The target is RNA 2',3'-cyclic phosphodiesterase from Sutterella, possibly a single domain of it.

Target sequence: MRIFAALALPNEPRAALEAEINRLRRKYSDCGRWSQSKNLHLTMAFLGEATPDTAKKIATALAKVPQTAVCWRFSGLGVFSRQQILWAGLAETDRFNALAEQVRSCLDDMGQHYDRKPFRAHITLARQWQGPQPQALSSPLANYSFAVSPVCVRLYASERDASGRICYRVLSSY

Starting binder sequence: MTKEEKAEKVAELMRQLMRQLDRLYEQIKDNKDTISLEQLEAIVEFAEDLGPFFARQMQEVLAAQ

Computed backbone of the complex, before any changes:
């Protein structure tokens, strides 16, 4: 199974991102593969293929990473041009960076391989993005904040549902 | 869920929607001299989708066992 460690969004930030996706999709429906609201997340680490037994061990270890209070302040939209990803950015990344480092430290201590690219806090809104540069999108999310909220790291499996759509299953929430 | 628990959840969802609308109001108020028509249209379109999002969730609360 393909697994990754991530943060789920609280309801209000997720509502704002769904509203932005729907706004952009009306004009740029064919300019990317749009994320479903239920799938919105902030990836902490990508682990790739794992057996169920390995995934269970990882989920148990990640449950020991402490909860952290974060501020979901959006800094607007960005694009990773090489990866063709349209994303929402975060203005206050120190706590997200610290949490990602705790996750990586946990994985390193157990000898678990993961994608070692530098961590960049972002929430993917569309993949295979072929639309305009973010400046042309006039996003309402360019300094859009919510109440500070606790988050915890969860392990997800990337799966397909009965209709063939991508869904993410929480593997453990100890 | 009891009737009281459903009412509490619906009220919280209403309050979340009100906070979102208030943030959009403040964006307009704080930038009224500099906001472009394109930005204002984006805010209006963004607001158009907030209601249905929360309404869907409130209906799910009402339908819960």
């Amino acid at each position: 199974m393909r697994i990754f460690a991530a943060l789920a969004l609280p309801n209000e930030p997720r509502a704002a991102l769904e509203a932005e996706i729907n706004r952009l999709r009306r004009k740029y429906s064919d300019c990317g593969r749009w994320s479903q609201s239920k799938n919105l997340h902030l990836t902490m680490a990508f682990l790739g293929e794992a057996t169920p037994d390995t995934a269970k061990k990882i989920a148990t270890a990640l449950a020991k990473v402490p909860q952290t209070a974060v501020c979901w302040r959006f800094s607007g939209l960005g694009v990773f041009s090489r990866q063709q990803i349209l994303w929402a950015g975060l203005a206050e990344t120190d706590r997200f960076n610290a949490l990602a480092e705790q996750v990586r430290s946990c994985l390193d201590d157990m000898g678990q391989h993961y994608d070692r690219k530098p961590f960049r806090a972002h929430i993917t809104l569309a993949r295979q993005w072929q639309g305009p540069q973010p400046q042309a999108l006039s996003s309402p999310l360019a300094n859009y904040s919510f109440a500070v909220s606790p988050v915890c790291v969860r392990l997800y499996a990337s799966e397909r549902d009965a209709s063939g759509r991508i869904c993410y299953r929480v593997l453990s929430s100890y | 869920m009891t009737k009281e628990e459903k009412a509490e959840k619906v009220a919280e969802l209403m309050r979340q929607l009100m906070r979102q609308l208030d943030r959009l109001y403040e964006q307009i108020k704080d930038n009224k001299d500099t906001i472009s028509l394109e930005q204002l249209e984006a805010i209006v379109e963004f607001a158009e989708d907030l209601g249905p999002f929360f309404a869907r969730q409130m209906q799910e609360v009402l339908a819960a066992q």

Every structure and outcome here is a computed prediction, and none has been measured.

## Variant 1: E45N

Is the binder's E45N variant stronger or weaker than the parent sequence, the best design so far?

Prediction: Much weaker. Glu45, in the binder's second helix, rests against target Arg23 and hydrogen-bonds through its backbone to target Arg26. With asparagine, no reliable complex emerges. This basic patch probably needs the reach of glutamate, and perhaps its charge.

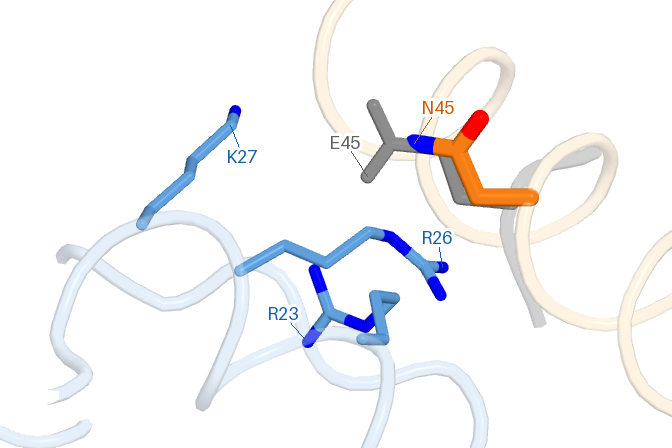
E45N is overlaid on the parent pose near target Arg23, Arg26 and Lys27, with the old side chain gray, the new one orange and target residues blue. Dashes in these pictures mark polar contacts in a single prediction; the text goes by what most predictions agree on, which may be fewer bonds.

## Variant 2: Q16L

A colleague thinks Q16L binds more poorly than the parent sequence. Is that so?

Prediction: Yes, far more poorly. Gln16, in the binder's first helix, hydrogen-bonds to target Asn11 and touches target Glu12. Leucine's side chain cannot form that bond, which may be why the binder's placement becomes uncertain.

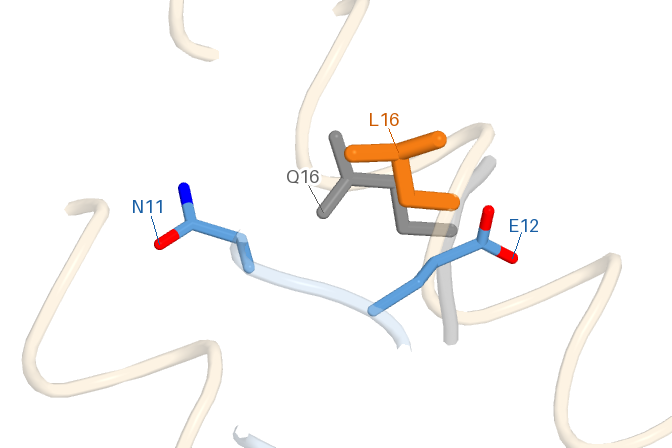
Q16L is shown with target Asn11 and Glu12.

## Variant 3: D49V

Does D49V bind less or more avidly than the parent sequence?

Prediction: Less avidly. In the second helix, binder Asp49 touches target Ala19 and Asn22 and forms a salt bridge with target Arg26. Valine keeps the packing but loses the bridge. Binder Glu48 picks up that arginine, apparently without making up the loss, while binder Arg23 stops packing against target Ser145.

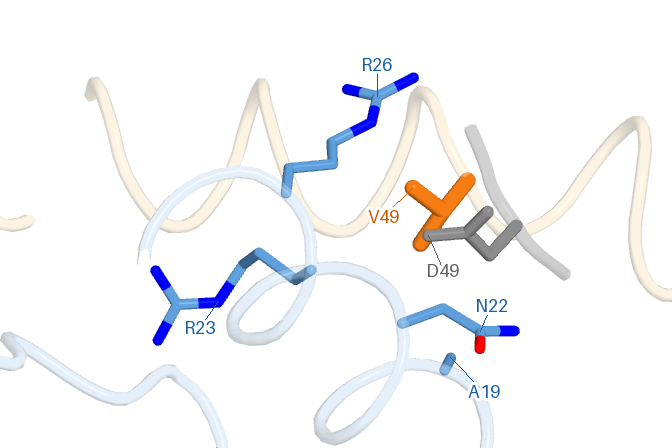
D49V is shown with target Ala19, Asn22, Arg23 and Arg26.

## Variant 4: E38L

Suppose E38L is introduced into the binder. What happens to binding?

Prediction: It weakens sharply, and no dependable pose is found. Binder Glu38, in the second helix, only grazes target Ser138, too little to explain the drop. This edge of the interface may prefer a polar side chain.

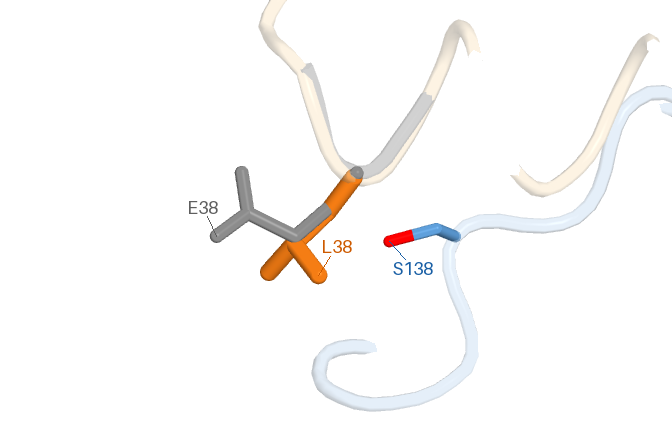
E38L is shown beside target Ser138.

## Variant 5: L24Y

Is L24Y a stronger or weaker binder than the parent sequence?

Prediction: Weaker. Binder Leu24, in the first helix, lies against target Tyr144. Tyrosine only brushes that residue and target Ser145, and the binder shifts. Binder Arg19 and Arg23 lose their salt bridges to target Glu12, and binder Gln20 trades its hydrogen bond with target Tyr144 for one to the backbone of target Ser145. The ring seems too bulky for the original fit, despite some new packing elsewhere.

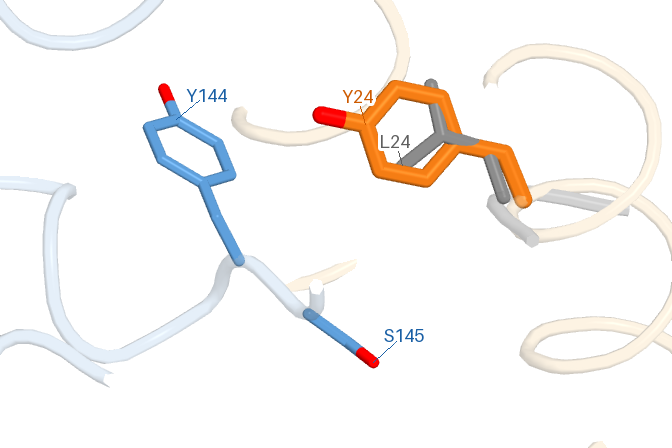
L24Y is shown with target Tyr144 and Ser145, the old binder overlaid on the new pose.

## Variant 6: E45D

Is it true that E45D binds more poorly than the parent sequence?

Prediction: Yes, by a wide margin, with no trustworthy pose. Aspartate keeps the charge of binder Glu45 but, like asparagine, is one carbon shorter. The two results together suggest that length matters for lying against target Arg23 and that charge alone is insufficient.

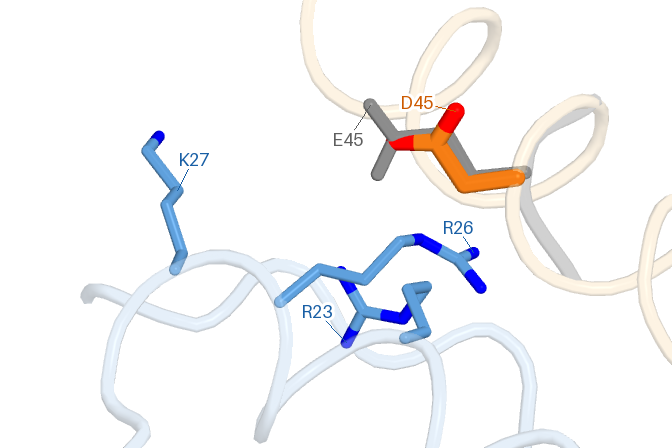
E45D is shown with target Arg23, Arg26 and Lys27.

## Variant 7: R56L

Does R56L bind less or more avidly than the parent sequence?

Prediction: Far less avidly. Binder Arg56, in the second helix, forms a salt bridge with target Glu18. With leucine, the complex is no longer well defined. A hydrophobic group may suit this acidic neighborhood poorly, though this variant cannot separate that effect from loss of the bridge.

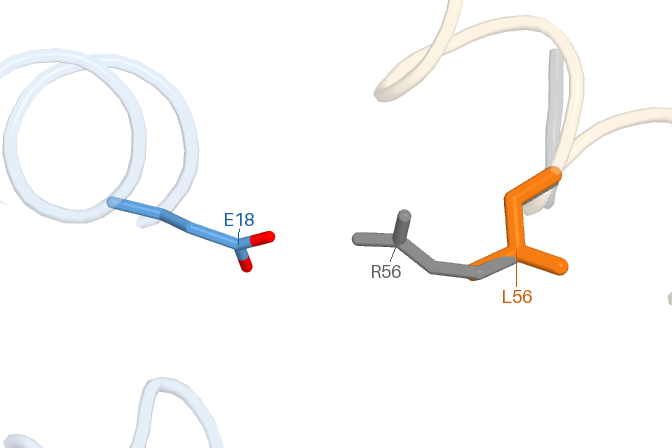
R56L is overlaid on the parent pose beside target Glu18.

## Variant 8: F46M

What happens to binding if F46M is introduced?

Prediction: It weakens. Binder Phe46, in the second helix, sits between a target helix (Ala16, Ala19, Glu20) and a target loop (Pro140, Leu141, Tyr144). Methionine loses Glu20 and Leu141, binder Ala42 and Ile43 lose contacts with the loop, and binder Arg23 loses its salt bridge. New contacts from binder Glu45 and Leu50 do not compensate. A broad, rigid ring probably fills this space better than a flexible chain.

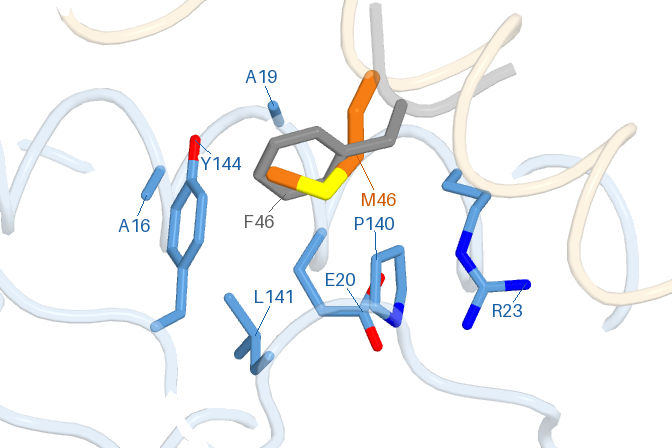
F46M is shown among target Ala16, Ala19, Glu20, Pro140, Leu141 and Tyr144.

## Variant 9: F54E

Is F54E stronger or weaker than the parent sequence?

Prediction: Much weaker, with no credible docking. Binder Phe54, in the second helix, covers target Ala15. A methyl group offers glutamate no polar partner, so the substitution likely puts a charge where a nonpolar surface is needed.

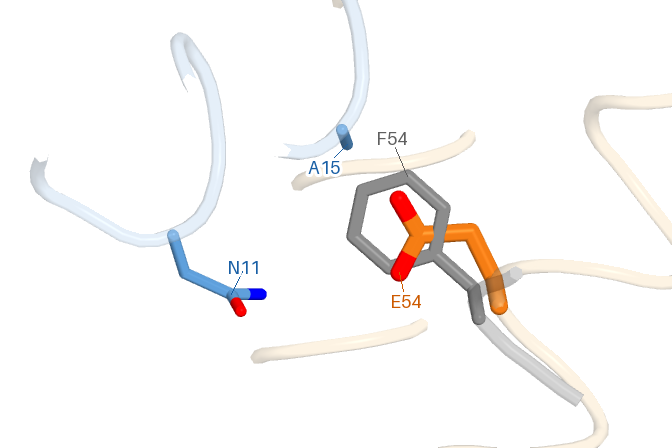
F54E is overlaid on the parent pose near target Asn11 and Ala15.

## Variant 10: F53N

A colleague expects F53N to bind more poorly than the parent sequence. Do the calculations agree?

Prediction: Yes, much more poorly, and the binder's position becomes unclear. Binder Phe53, in the second helix, spreads over target Arg14, Ala15 and Glu18. Asparagine is presumably too small to cover that stretch of helix as a ring does.

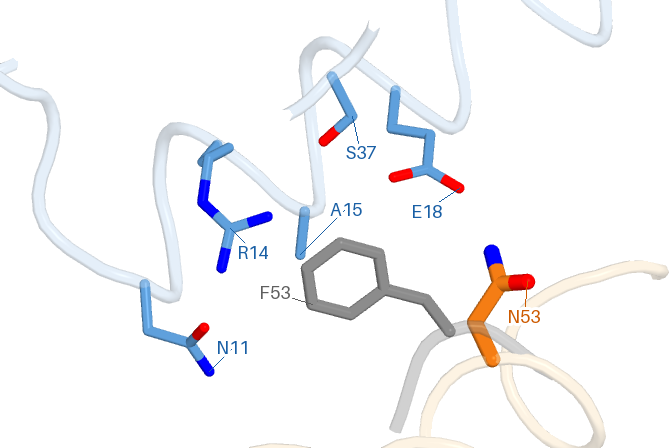
F53N is overlaid on the parent pose near target Asn11, Arg14, Ala15 and Glu18.

## Variant 11: Q20H

Does Q20H bind less or more avidly than the parent sequence?

Prediction: Far more avidly. Binder Gln20, in the first helix, hydrogen-bonds to target Tyr144 and packs against it and target Phe146. Histidine keeps all of this, adds a hydrogen bond to the backbone of target Glu12, and packs against target Glu12 and Ala16. Its flat ring, with two nitrogens, appears to link the target's helix and loop, outweighing the contact binder Arg23 loses with target Ser145. Q20H joins the parent sequence.

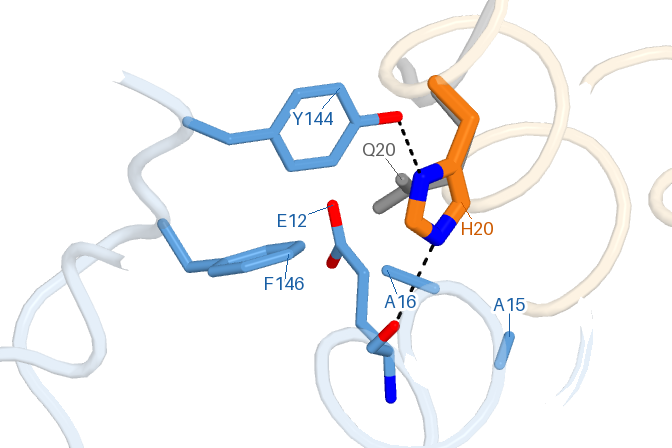
Q20H is shown with target Glu12, Ala16, Tyr144 and Phe146.

## Variant 12: Q16L

Suppose Q16L is introduced now that the binder carries His20. What happens?

Prediction: Binding weakens greatly, again without a reliable pose. The hydrogen bond from binder Gln16 to target Asn11 seems to matter even with histidine one helical turn away.

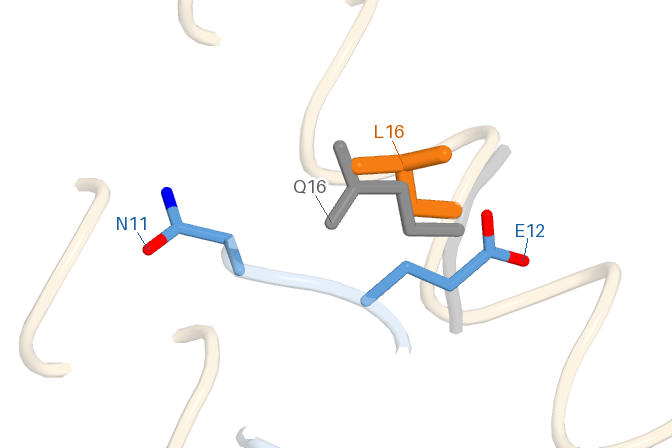
Q16L is shown with target Asn11 and Glu12.

## Variant 13: K9Y

Is K9Y stronger or weaker than the parent sequence?

Prediction: Much weaker, and the complex cannot be placed with confidence. Binder Lys9, in the first helix, has no lasting contact with the target, so contacts do not explain this. An effect on the binder's own structure is possible.

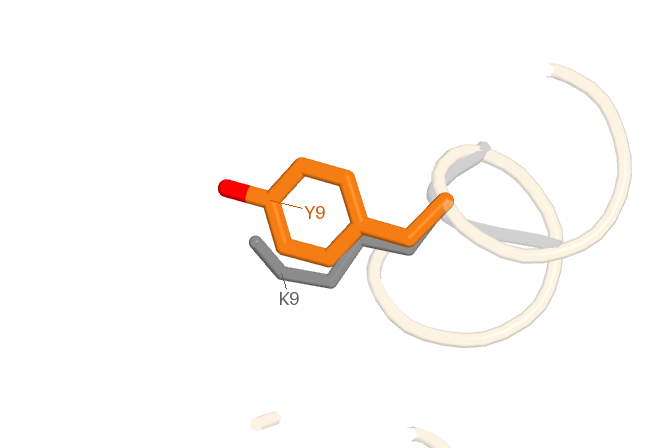
K9Y is overlaid on the parent pose, with no target residue close enough to draw.

## Variant 14: E12A

Is it true that the binder's E12A variant binds more poorly than the parent sequence?

Prediction: No, binding is comparable. Neither glutamate nor alanine at this first-helix position touches the target consistently, and alanine generally suits helices. The parent sequence keeps Glu12.

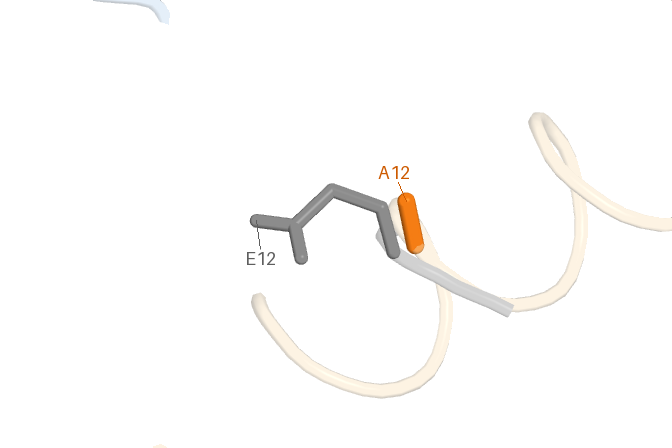
E12A is shown with no target residue close enough to draw.

## Variant 15: L24N

Does L24N bind less or more avidly than the parent sequence?

Prediction: Far less avidly, with no settled pose. Binder Leu24 now only skims target Pro140 and Tyr144, so direct contacts explain little. Since tyrosine also scores below leucine in predicted binding, a medium-sized hydrophobic side chain may be needed here to support the surrounding packing.

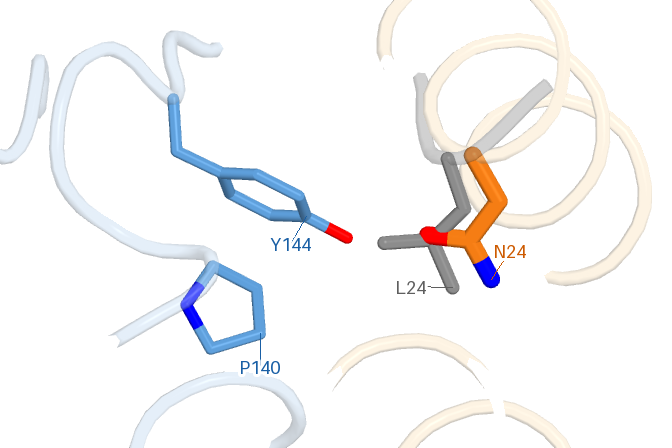
L24N is overlaid on the parent pose near target Pro140 and Tyr144.

## Variant 16: F53Y

What happens to binding if F53Y is introduced?

Prediction: Little changes. Tyrosine keeps the packing of binder Phe53 against target Ala15 and Glu18, and exchanges target Arg14 for contact and a hydrogen bond with target Asn11. Set beside F53N, this suggests that the ring matters and the hydroxyl is optional. Phe53 stays.

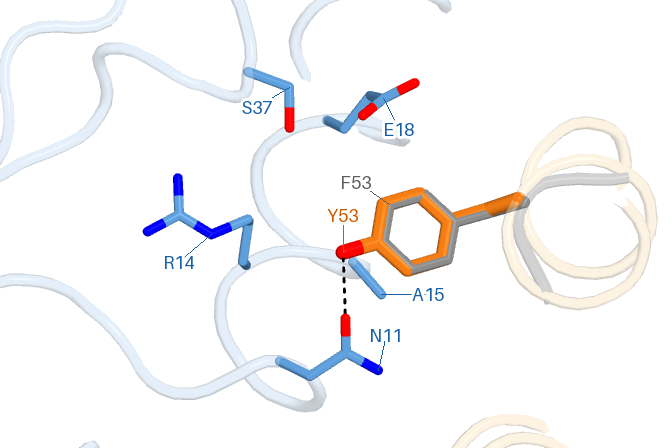
F53Y is shown with target Asn11, Arg14, Ala15 and Glu18.

## Variant 17: D49E

Is D49E stronger or weaker than the parent sequence?

Prediction: Stronger. Glutamate keeps the contacts of binder Asp49 with target Ala19 and Asn22 and its salt bridge to target Arg26, and also reaches target Arg23. Binder Ala42 lets go of that residue, while binder Gln39 gains a hydrogen bond to the backbone of target Ser138. Together with D49V, this suggests that the site favors an acid, preferably the longer one. D49E is carried forward alongside Q20H.

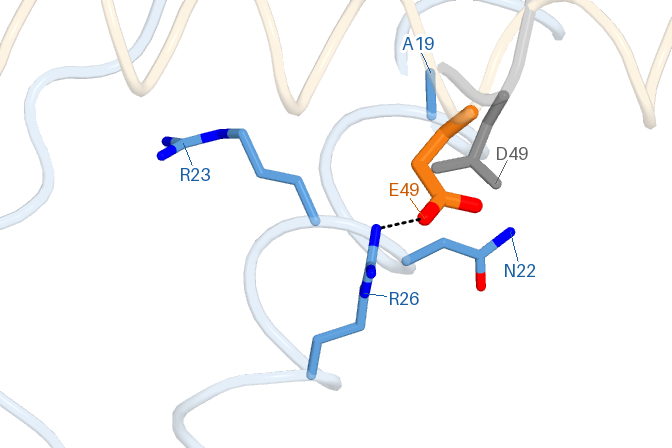
D49E is shown with target Ala19, Asn22, Arg23 and Arg26.

## Variant 18: R56K

A colleague thinks R56K binds more poorly than the parent sequence. Is that so?

Prediction: No, binding is about the same. Lysine does not maintain the salt bridge from binder Arg56 to target Glu18, and binder Glu48 loses its bridge to target Arg26. The Glu18 bridge therefore looks dispensable, and the drop with leucine more likely reflects losing a polar, positive side chain. Arg56 is retained.

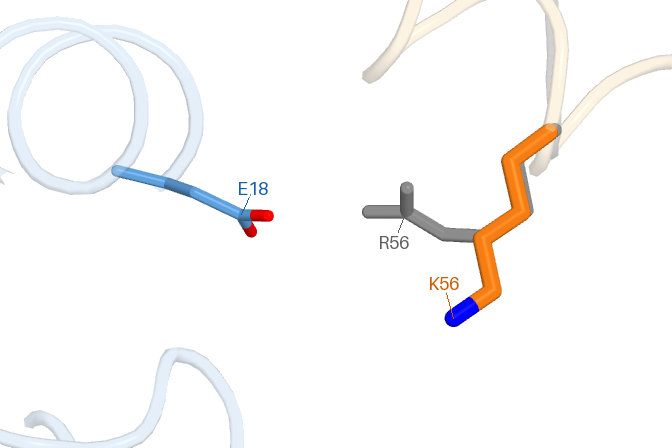
R56K is shown beside target Glu18.

## Variant 19: E48Q

Does E48Q bind less or more avidly than the parent sequence?

Prediction: About equally. Binder Glu48, in the second helix, forms a salt bridge with target Arg26, whereas glutamine makes no lasting contact. Binder Glu49 also pairs with that arginine, which may make a second acid redundant. The substitution is not adopted.

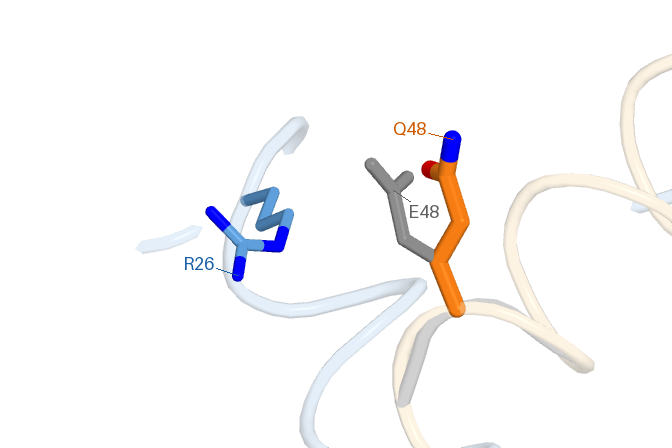
E48Q is shown beside target Arg26.

## What this target favors

The best design is Q20H/D49E, predicted to bind far better than the starting binder and with a confidently modelled interface.

Final binder sequence: MTKEEKAEKVAELMRQLMRHLDRLYEQIKDNKDTISLEQLEAIVEFAEELGPFFARQMQEVLAAQ

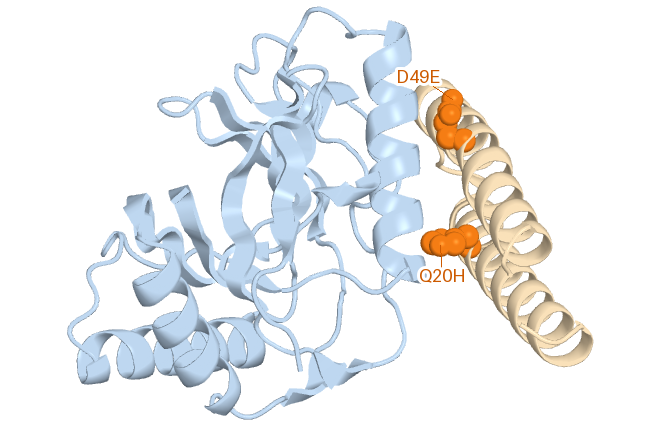
The final complex has the target in pale blue, the binder in pale orange and the Q20H/D49E side chains as orange spheres.

The predictions favor rings against the target's helix and neighboring loop. Binder Phe46 fills the space between target Ala19 and Tyr144, and binder His20 joins target Glu12 to Tyr144 with hydrogen bonds and packing. Over target Ala15, they favor phenylalanine or tyrosine at binder position 53 and phenylalanine at 54.

Facing target Arg23 and Arg26, the predictions favor glutamate over aspartate at binder positions 45 and 49. They also favor keeping binder Gln16 for target Asn11, Glu38 beside target Ser138, Leu24 near the loop, and arginine or lysine at position 56. Binder positions 12 and 48 tolerate the substitutions tried.

The changes to avoid, by these predictions, are shortening binder Glu45, replacing the interface phenylalanines with non-aromatic residues, putting tyrosine or asparagine at binder position 24, and placing aliphatic side chains at binder positions 16, 38, 49 or 56. Distance from the target is no guarantee of tolerance, as K9Y shows.